The target is a translation elongation factor-like protein from Candidatus Acetothermia bacterium.

Target sequence: MAHSEIEIGRVTDFFQRICVAAVKIHAGQALKVGDRICIRGPHTYIEQTVESLEVEHKAVTEVGGGSEVGLLVTLPQAEEEWPANIPRNGNTVHRIQEE

Starting nanobody, numbered sequentially along the chain: QVQLVESGGGLVQAGGSLRLSCAASGSIFNILSKGWYRQAPGKERELVAAIYRGGGTDYADSVKGRFTISRDNAKNTVYLQMNSLKPEDTAVYYCNFVTHRVEGFLALYEDYWGKGTPVTVSS

Backbone model:
Amino acid sequence: MAHSEIEIGRVTDFFQRICVAAVKIHAGQALKVGDRICIRGPHTYIEQTVESLEVEHKAVTEVGGGSEVGLLVTLPQAEEEWPANIPRNGNTVHRIQEE
Amino acid sequence: QVQLVESGGGLVQAGGSLRLSCAASGSIFNILSKGWYRQAPGKERELVAAIYRGGGTDYADSVKGRFTISRDNAKNTVYLQMNSLKPEDTAVYYCNFVTHRVEGFLALYEDYWGKGTPVTVSS
């Protein structure tokens, strides 16, 4: 079975204290609780299941294109290494699908 | 039931150093950040330093270059190395841990606070 990724958004900010990434969802794309995703950048790779999404401080189960969503990020337990494996502005967010 | 316990405070002359420690007295899970705050008499509590699960740190401008936050993840402990202390650093220093849990699709957050450890810097 093939494994594919579809870029669905980009990180616009990361709030480290609460581990929330602000993600702008691309037009024509959507993101929902339960989706398998990865976040990619020059120093970042995080693969996770979406557990929590917020829009305008309200928890939602799904968000569509053109919206900015707060995504709870499942950060791995890290030792103190630089550069840190955290979401950064401009990182891409992808939905992972199995066929 | 979880308590944060600070240690290492005290009286020190200006220019001196102190090392603060803070540890949880019970099981604590899903820690997102550990930090140090301080409150001088008649002033609001302010952030001094924070260290995040992902390894990033933040410092108040007034302490940059003099204070260093570090942690021991295995022991759920956070430290503050305070060098080149000034009378203006006199305050009660509080440890803070932020945790989270997910219920359904809701992210819920909890702050834990220590009782504080006084630091007095004499001129």
């Amino acid at each position: 079975m093939a494994h594919s990724e579809i870029e669905i958004g980009r990180v616009t900010d990361f709030f480290q204290r609460i581990c929330v990434a602000a993600v702008k969802i691309h037009a024509g794309q959507a993101l929902k609780v339960g989706d398998r995703i990865c976040i990619r950048g020059p120093h970042t790779y995080i693969e996770q299941t979406v557990e929590s999404l917020e829009v305008e401080h309200k928890a939602v189960t799904e968000v569509g294109g053109g919206s900015e969503v707060g995504l709870l990020v499942t950060l791995p337990q890290a030792e103190e290494e630089w550069p840190a494996n955290i979401p950064r502005n401009g990182n891409t967010v992808h939905r992972i699908q199995e066929e | 039931q979880v308590q944060l316990v600070e240690s290492g405070g005290g009286l020190v002359q200006a220019g001196g150093s102190l090392r603060l420690s803070c540890a949880a007295s019970g099981s604590i899970f899903n820690i997102l950040s550990k930090g140090w705050y301080r409150q001088a008499p008649g002033k609001e509590r302010e952030l001094v330093a924070a260290i995040y699960r992902g390894g990033g740190t933040d410092y108040a401008d007034s302490v940059k270059g003099r204070f260093t936050i570090s942690r021991d993840n295995a022991k759920n402990t956070v430290y503050l190395q305070m060098n080149s202390l000034k009378p203006e650093d006199t305050a009660v220093y509080y440890c803070n841990f932020v945790t989270h849990r997910v219920e359904g699709f809701l992210a819920l957050y909890e702050d834990y606070w220590g009782k504080g450890t006084p630091v007095t810097v004499s001129s």

All structures and outcomes here come from computation, and none has been measured.

Q: What do the nanobody mutations L32M, S33T, Y52G and G56T do?

A: Predicted binding is sharply reduced, so the starting design remains the parent. There, CDR1's Leu32 and Ser33 and CDR2's Tyr52 cover the target's Gln16 to Cys19. Deleting the tyrosine ring may uncover this patch, but the variant cannot be placed reliably.

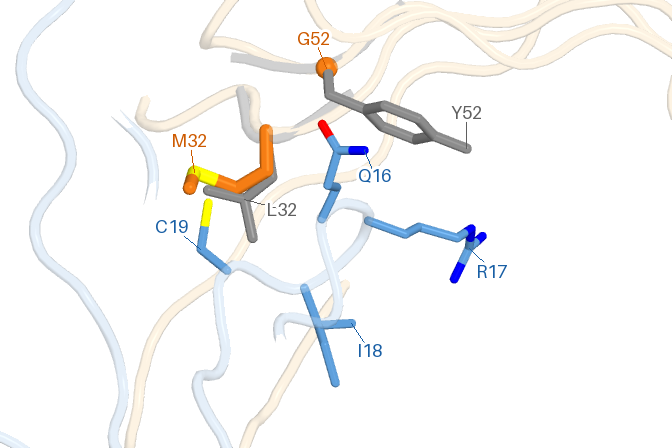
L32M and Y52G beside target Gln16 to Cys19, with old side chains gray, new ones orange and target residues blue. In every panel, a dashed line is a polar contact in that particular model; the text goes by what most predictions agree on, which may be fewer bonds.

Q: How do R53M, G54M, L106H and Y109K fare?

A: They come out far behind in the prediction, with no dependable binding geometry. Methionine cannot make CDR2 Arg53's hydrogen bonds to target Leu75 and Gln77, and lysine replaces the CDR3 Tyr109 ring lying against target Ile18. Either loss could matter.

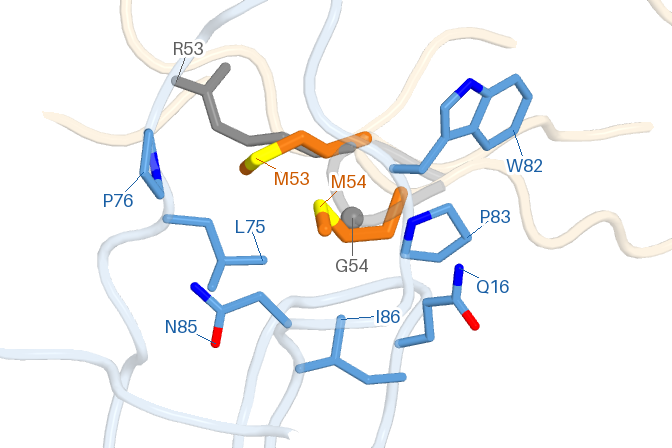
G54M and R53M near target Leu75, Trp82 and Ile86.

Q: What about S33G, F105R, L106R and Y109R?

A: The set is predicted to be strongly deleterious and leaves the docking uncertain. In the parent, CDR3's Phe105 rests on target Val33, Ala59, Val60 and Thr61, a largely nonpolar surface that probably suits a charged arginine poorly.

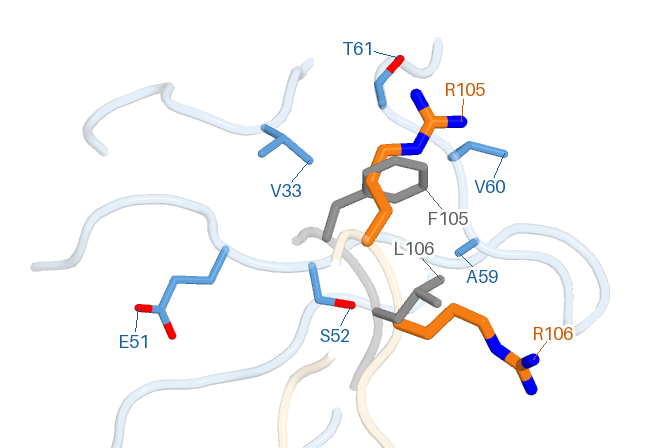
F105R and L106R near target Val33, Ser52 and Ala59.

Q: Suppose the parent takes S33E, Y52P, G54S and D111S?

A: Expected affinity falls steeply, and no clear complex emerges. Binder Ser33, Tyr52 and Asp111 all meet target Arg17, the aspartate through a salt bridge. Losing both ring and bridge may be costly, and proline could distort CDR2.

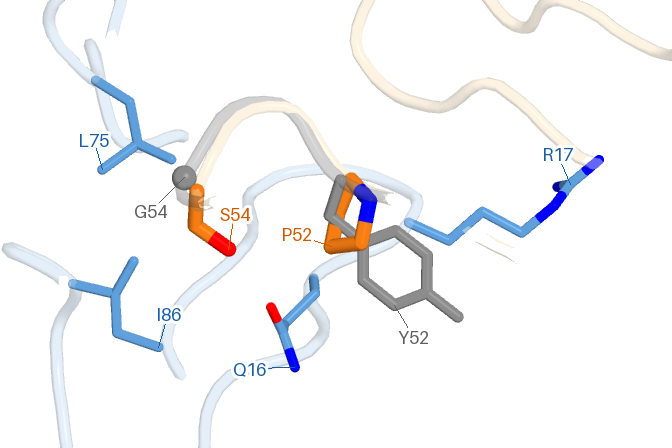
G54S and Y52P near target Gln16, Arg17 and Leu75.

Q: Where do I51L, A107P, Y109V and D111M leave the design?

A: Far behind in the prediction, its orientation unresolved. Binder Ile51 has no lasting target contact, but valine cannot reproduce Tyr109's hydrogen bond to the backbone of target Ile18, nor methionine Asp111's bridge to target Arg17.

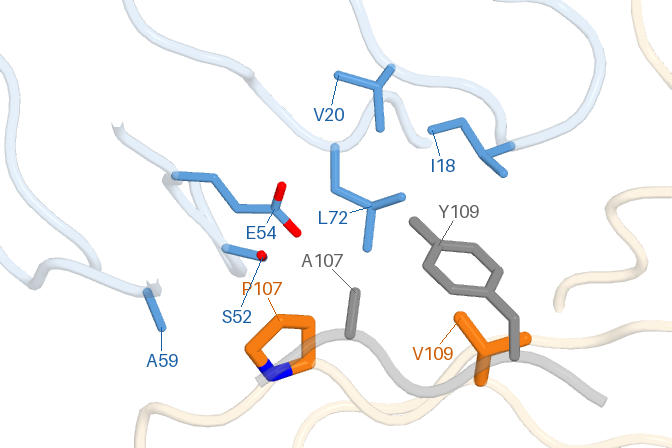
Y109V and A107P near target Ile18, Ser52 and Leu72.

Q: What follows from V98I, H100R, F105G and Y109F, all in CDR3?

A: Predicted binding drops heavily, with no trustworthy pose. Glycine removes the ring covering target Val33, while Phe109 keeps a ring but lacks the hydroxyl that presumably bonds to target Ile18. Their separate costs are unknown.

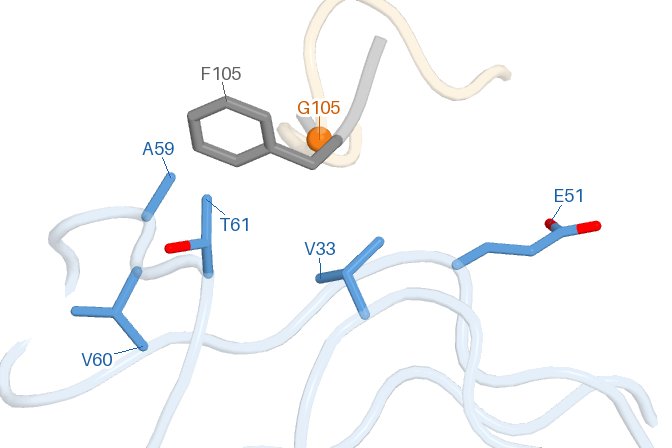
F105G near target Val33, Ala59 and Thr61.

Q: How does the parent respond to L32R, Y52W, F105D and Y109P?

A: The mutations are expected to reduce affinity greatly, and the fit becomes indeterminate. Charges replace binder Leu32, against target Ile18 and Cys19, and binder Phe105, against target Val33. Shedding water from a charge on such greasy surfaces is usually expensive.

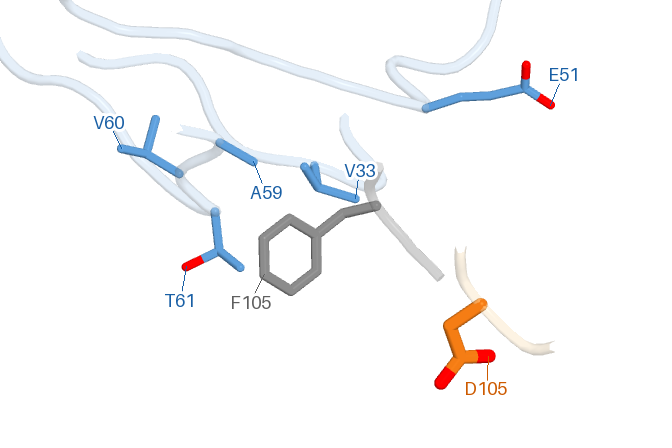
F105D near target Val33, Glu51 and Ala59.

Q: And L32T, Y52N, G56L and A107G?

A: This step is predicted to be highly deleterious, yielding no credible arrangement. Binder Gly56 and Ala107 only graze the target. Smaller, polar replacements for Leu32 and Tyr52 plausibly matter more, covering less of target Gln16 to Cys19.

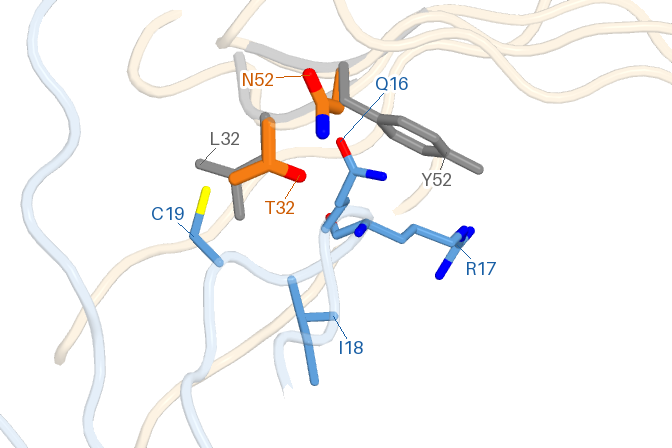
L32T and Y52N beside target Gln16 to Cys19.

Q: What is the effect of R53I, G54K, G104H and D111A?

A: Predicted binding is much reduced, and the model cannot settle on a placement. Binder Arg53's hydrogen bonds and Asp111's salt bridge are given up, while Lys54 would bring a charge toward the target's hydrophobic Leu75 and Ile86.

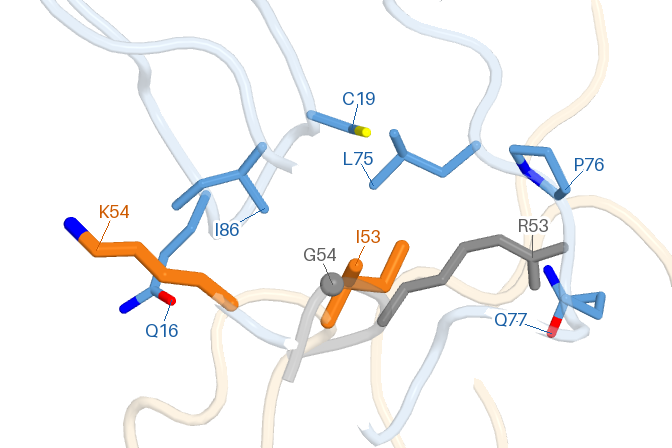
R53I and G54K near target Leu75, Gln77 and Ile86.

Q: What happens with Y52N, G54P, F105Y and Y109S?

A: The variant falls far behind in the prediction and docks ambiguously. F105Y adds only a hydroxyl, but the binder also loses its rings against target Arg17 and Ile18, so that small change cannot be judged alone.

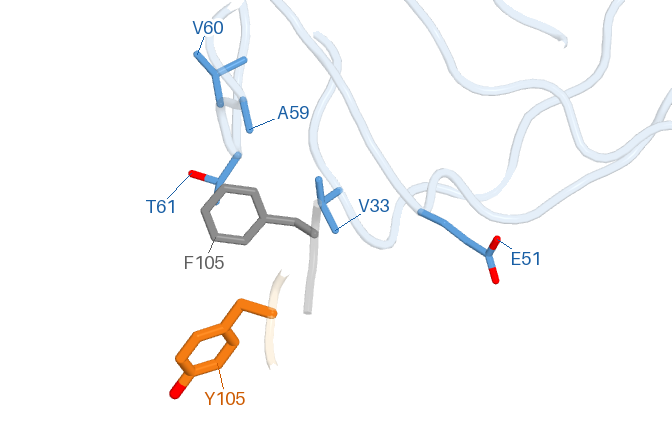
F105Y near target Val33, Val60 and Thr61.

Q: What do F29S, L32I, G56T and H100Y do?

A: Predicted binding is improved, and all four carry forward into a new parent. CDR2's Thr56 hydrogen-bonds to target Gln16, which glycine only brushed. Binder Ile32 keeps the contact with target Ile18 and Cys19, Tyr100 succeeds histidine against target Leu72, and position 29 still makes no stable contact.

The new bond may help, as may a larger ring on leucine, though neither is isolated. The gain comes despite binder Val98 and Asp111 losing touch with target Arg17.

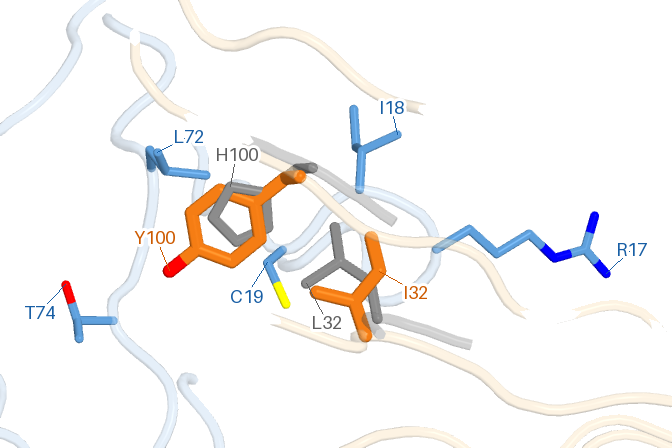
L32I and H100Y near target Ile18, Cys19 and Leu72.

Q: How does this parent take Y52V, F105W, A107V and Y109T?

A: Expected affinity is far lower, with no convincing pose. Binder Tyr52 now hydrogen-bonds to target Arg17 as well as lying against it, which valine's side chain cannot match. Thr109 likewise offers target Ile18 less surface, and Trp105 may crowd its site.

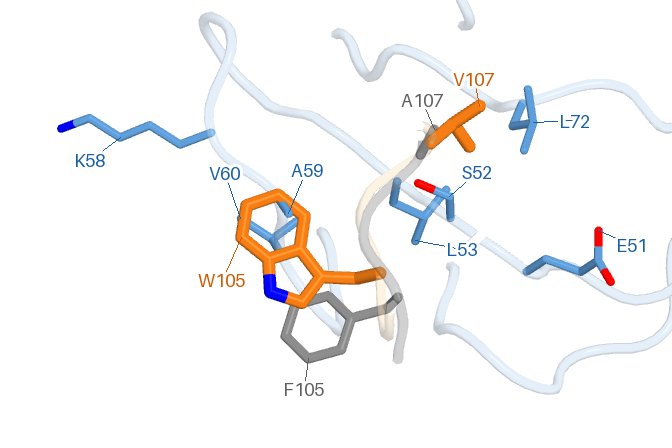
F105W and A107V near target Ser52, Ala59 and Leu72.

Q: What about I32F, T56N, Y100R and F105G?

A: They are predicted to be strongly deleterious, leaving the complex poorly defined. The binder loses aromatic rings against target Leu72 and Val33, probably weakening CDR3's hold, and Asn56 may not preserve the bond to target Gln16.

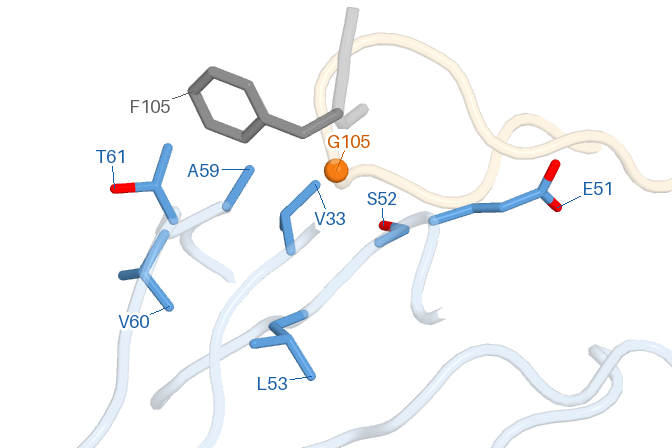
F105G near target Val33, Ser52 and Thr61.

Q: Suppose the mutations are G55A, T56V, D58K and V102D?

A: Predicted binding is severely reduced, and the placement is unreliable. CDR2's Asp58 forms a salt bridge with target Arg17, and CDR3's Val102 touches target Glu51, so both replacements could pair like charges. Val56 also lacks the hydroxyl for target Gln16.

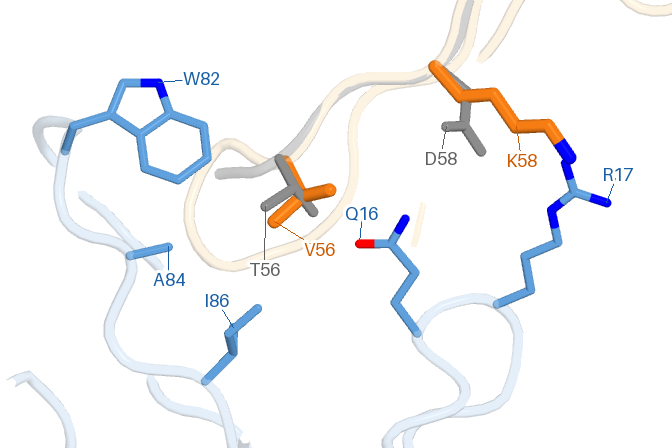
T56V and D58K near target Gln16, Arg17 and Ile86.

Q: How do I32T, R53L, G54I and T56D fare?

A: They come out far behind in the prediction, without a well-defined pose. Binder Thr32 offers target Ile18 less nonpolar surface, and Leu53 forfeits arginine's side-chain hydrogen bonding. Ile54 seems suited to target Leu75 and Ile86, but no contacts are available to show whether it fits.

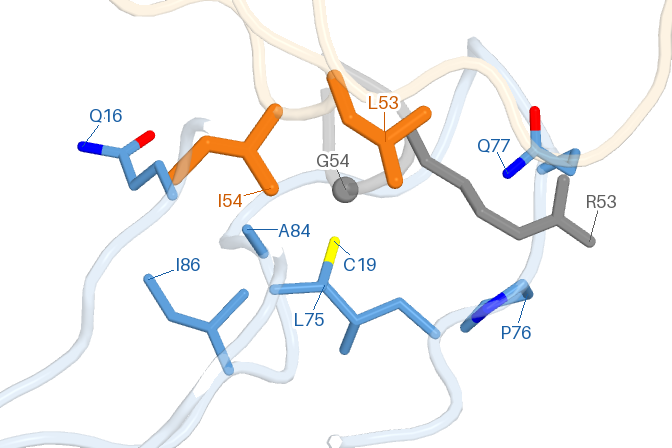
R53L and G54I near target Cys19, Leu75 and Ile86.

Q: What comes of R53M, G54F, T56Q and G104N?

A: The set is expected to enhance affinity and becomes the parent. Where binder Gly54 only skimmed the surface, Phe54 nestles among target Phe14, Ile46, Val73, Leu75, Asn85, Ile86 and Pro87. Met53 trades arginine's hydrogen bonds for packing against target Cys19 and Leu75. Gln56 leaves target Gln16 for Ile86, and Asn104 merely grazes target Ala59.

Elsewhere, binder Tyr100 reaches target Thr74, and Val102 and Ala107 engage target Ser52. Framework Arg71 and Asn73 lose contacts with target Ala78 and Gln77, respectively, and Phe105 leaves target Ala59.

Filling a hydrophobic pocket with the ring is the likeliest explanation, though unproven. R53M also appears in an earlier losing set, so its company evidently matters.

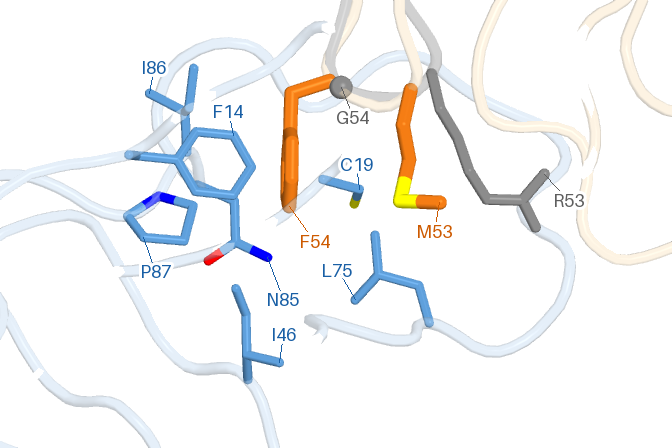
G54F and R53M among target Phe14, Cys19, Ile46, Leu75 and Ile86.

Q: What is the effect of I32L, M53R, F54G and F105G?

A: Predicted binding is greatly reduced, so the parent stays. The pose shifts, with binder Leu32 still against target Ile18 and Cys19. Arg53 regains its bond to the backbone of target Leu75, but Gly54 vacates the pocket. Gly105 keeps its backbone bond to target Ser52 while losing Val33 and Thr61, and binder Arg71 loses a salt bridge to target Glu81. The restored hydrogen bonds apparently cannot replace the two rings.

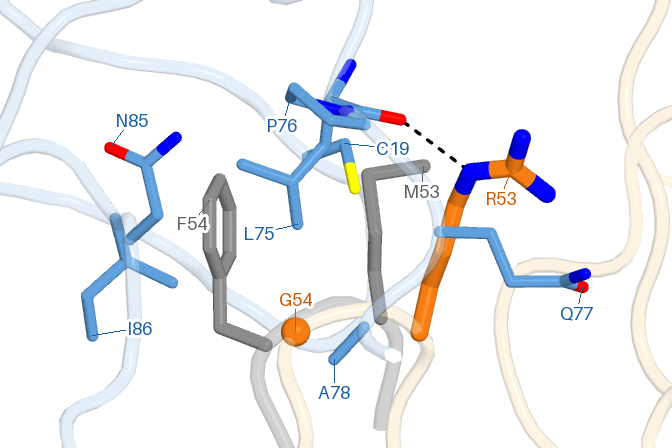
F54G and M53R near target Cys19, Leu75 and Ile86.

The best design carries F29S, L32I, R53M, G54F, G56Q, H100Y and G104N. It comes out far ahead of the start in the prediction, with a moderately confident interface.

Final sequence: QVQLVESGGGLVQAGGSLRLSCAASGSISNIISKGWYRQAPGKERELVAAIYMFGQTDYADSVKGRFTISRDNAKNTVYLQMNSLKPEDTAVYYCNFVTYRVENFLALYEDYWGKGTPVTVSS

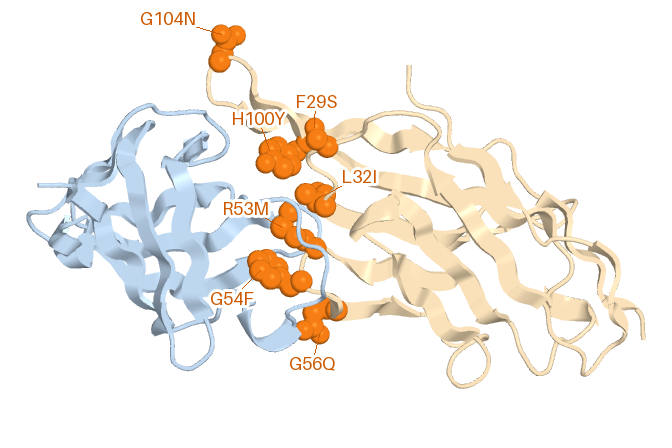
The final complex, with the target pale blue, the binder pale orange and side chains differing from the start as orange spheres.

Because mutations always come in groups, the preferences at single positions are inferences. The predictions favor an aromatic ring at binder position 54, in the pocket lined by target Phe14, Ile46, Leu75 and Ile86, with methionine beside it at 53. They also favor Phe105 against target Val33 and Thr61, Tyr100 against target Leu72, and an aliphatic residue at 32 against target Ile18 and Cys19.

For polar anchors, they favor Tyr52 and Asp58 at target Arg17, Tyr109 at the backbone of target Ile18, framework Arg71 at target Glu81, and CDR3 backbone bonds to target Ser52. They disfavor sets that strip away the aromatic rings, put charges on the hydrophobic patches, or set like charges opposite target Arg17 and Glu51.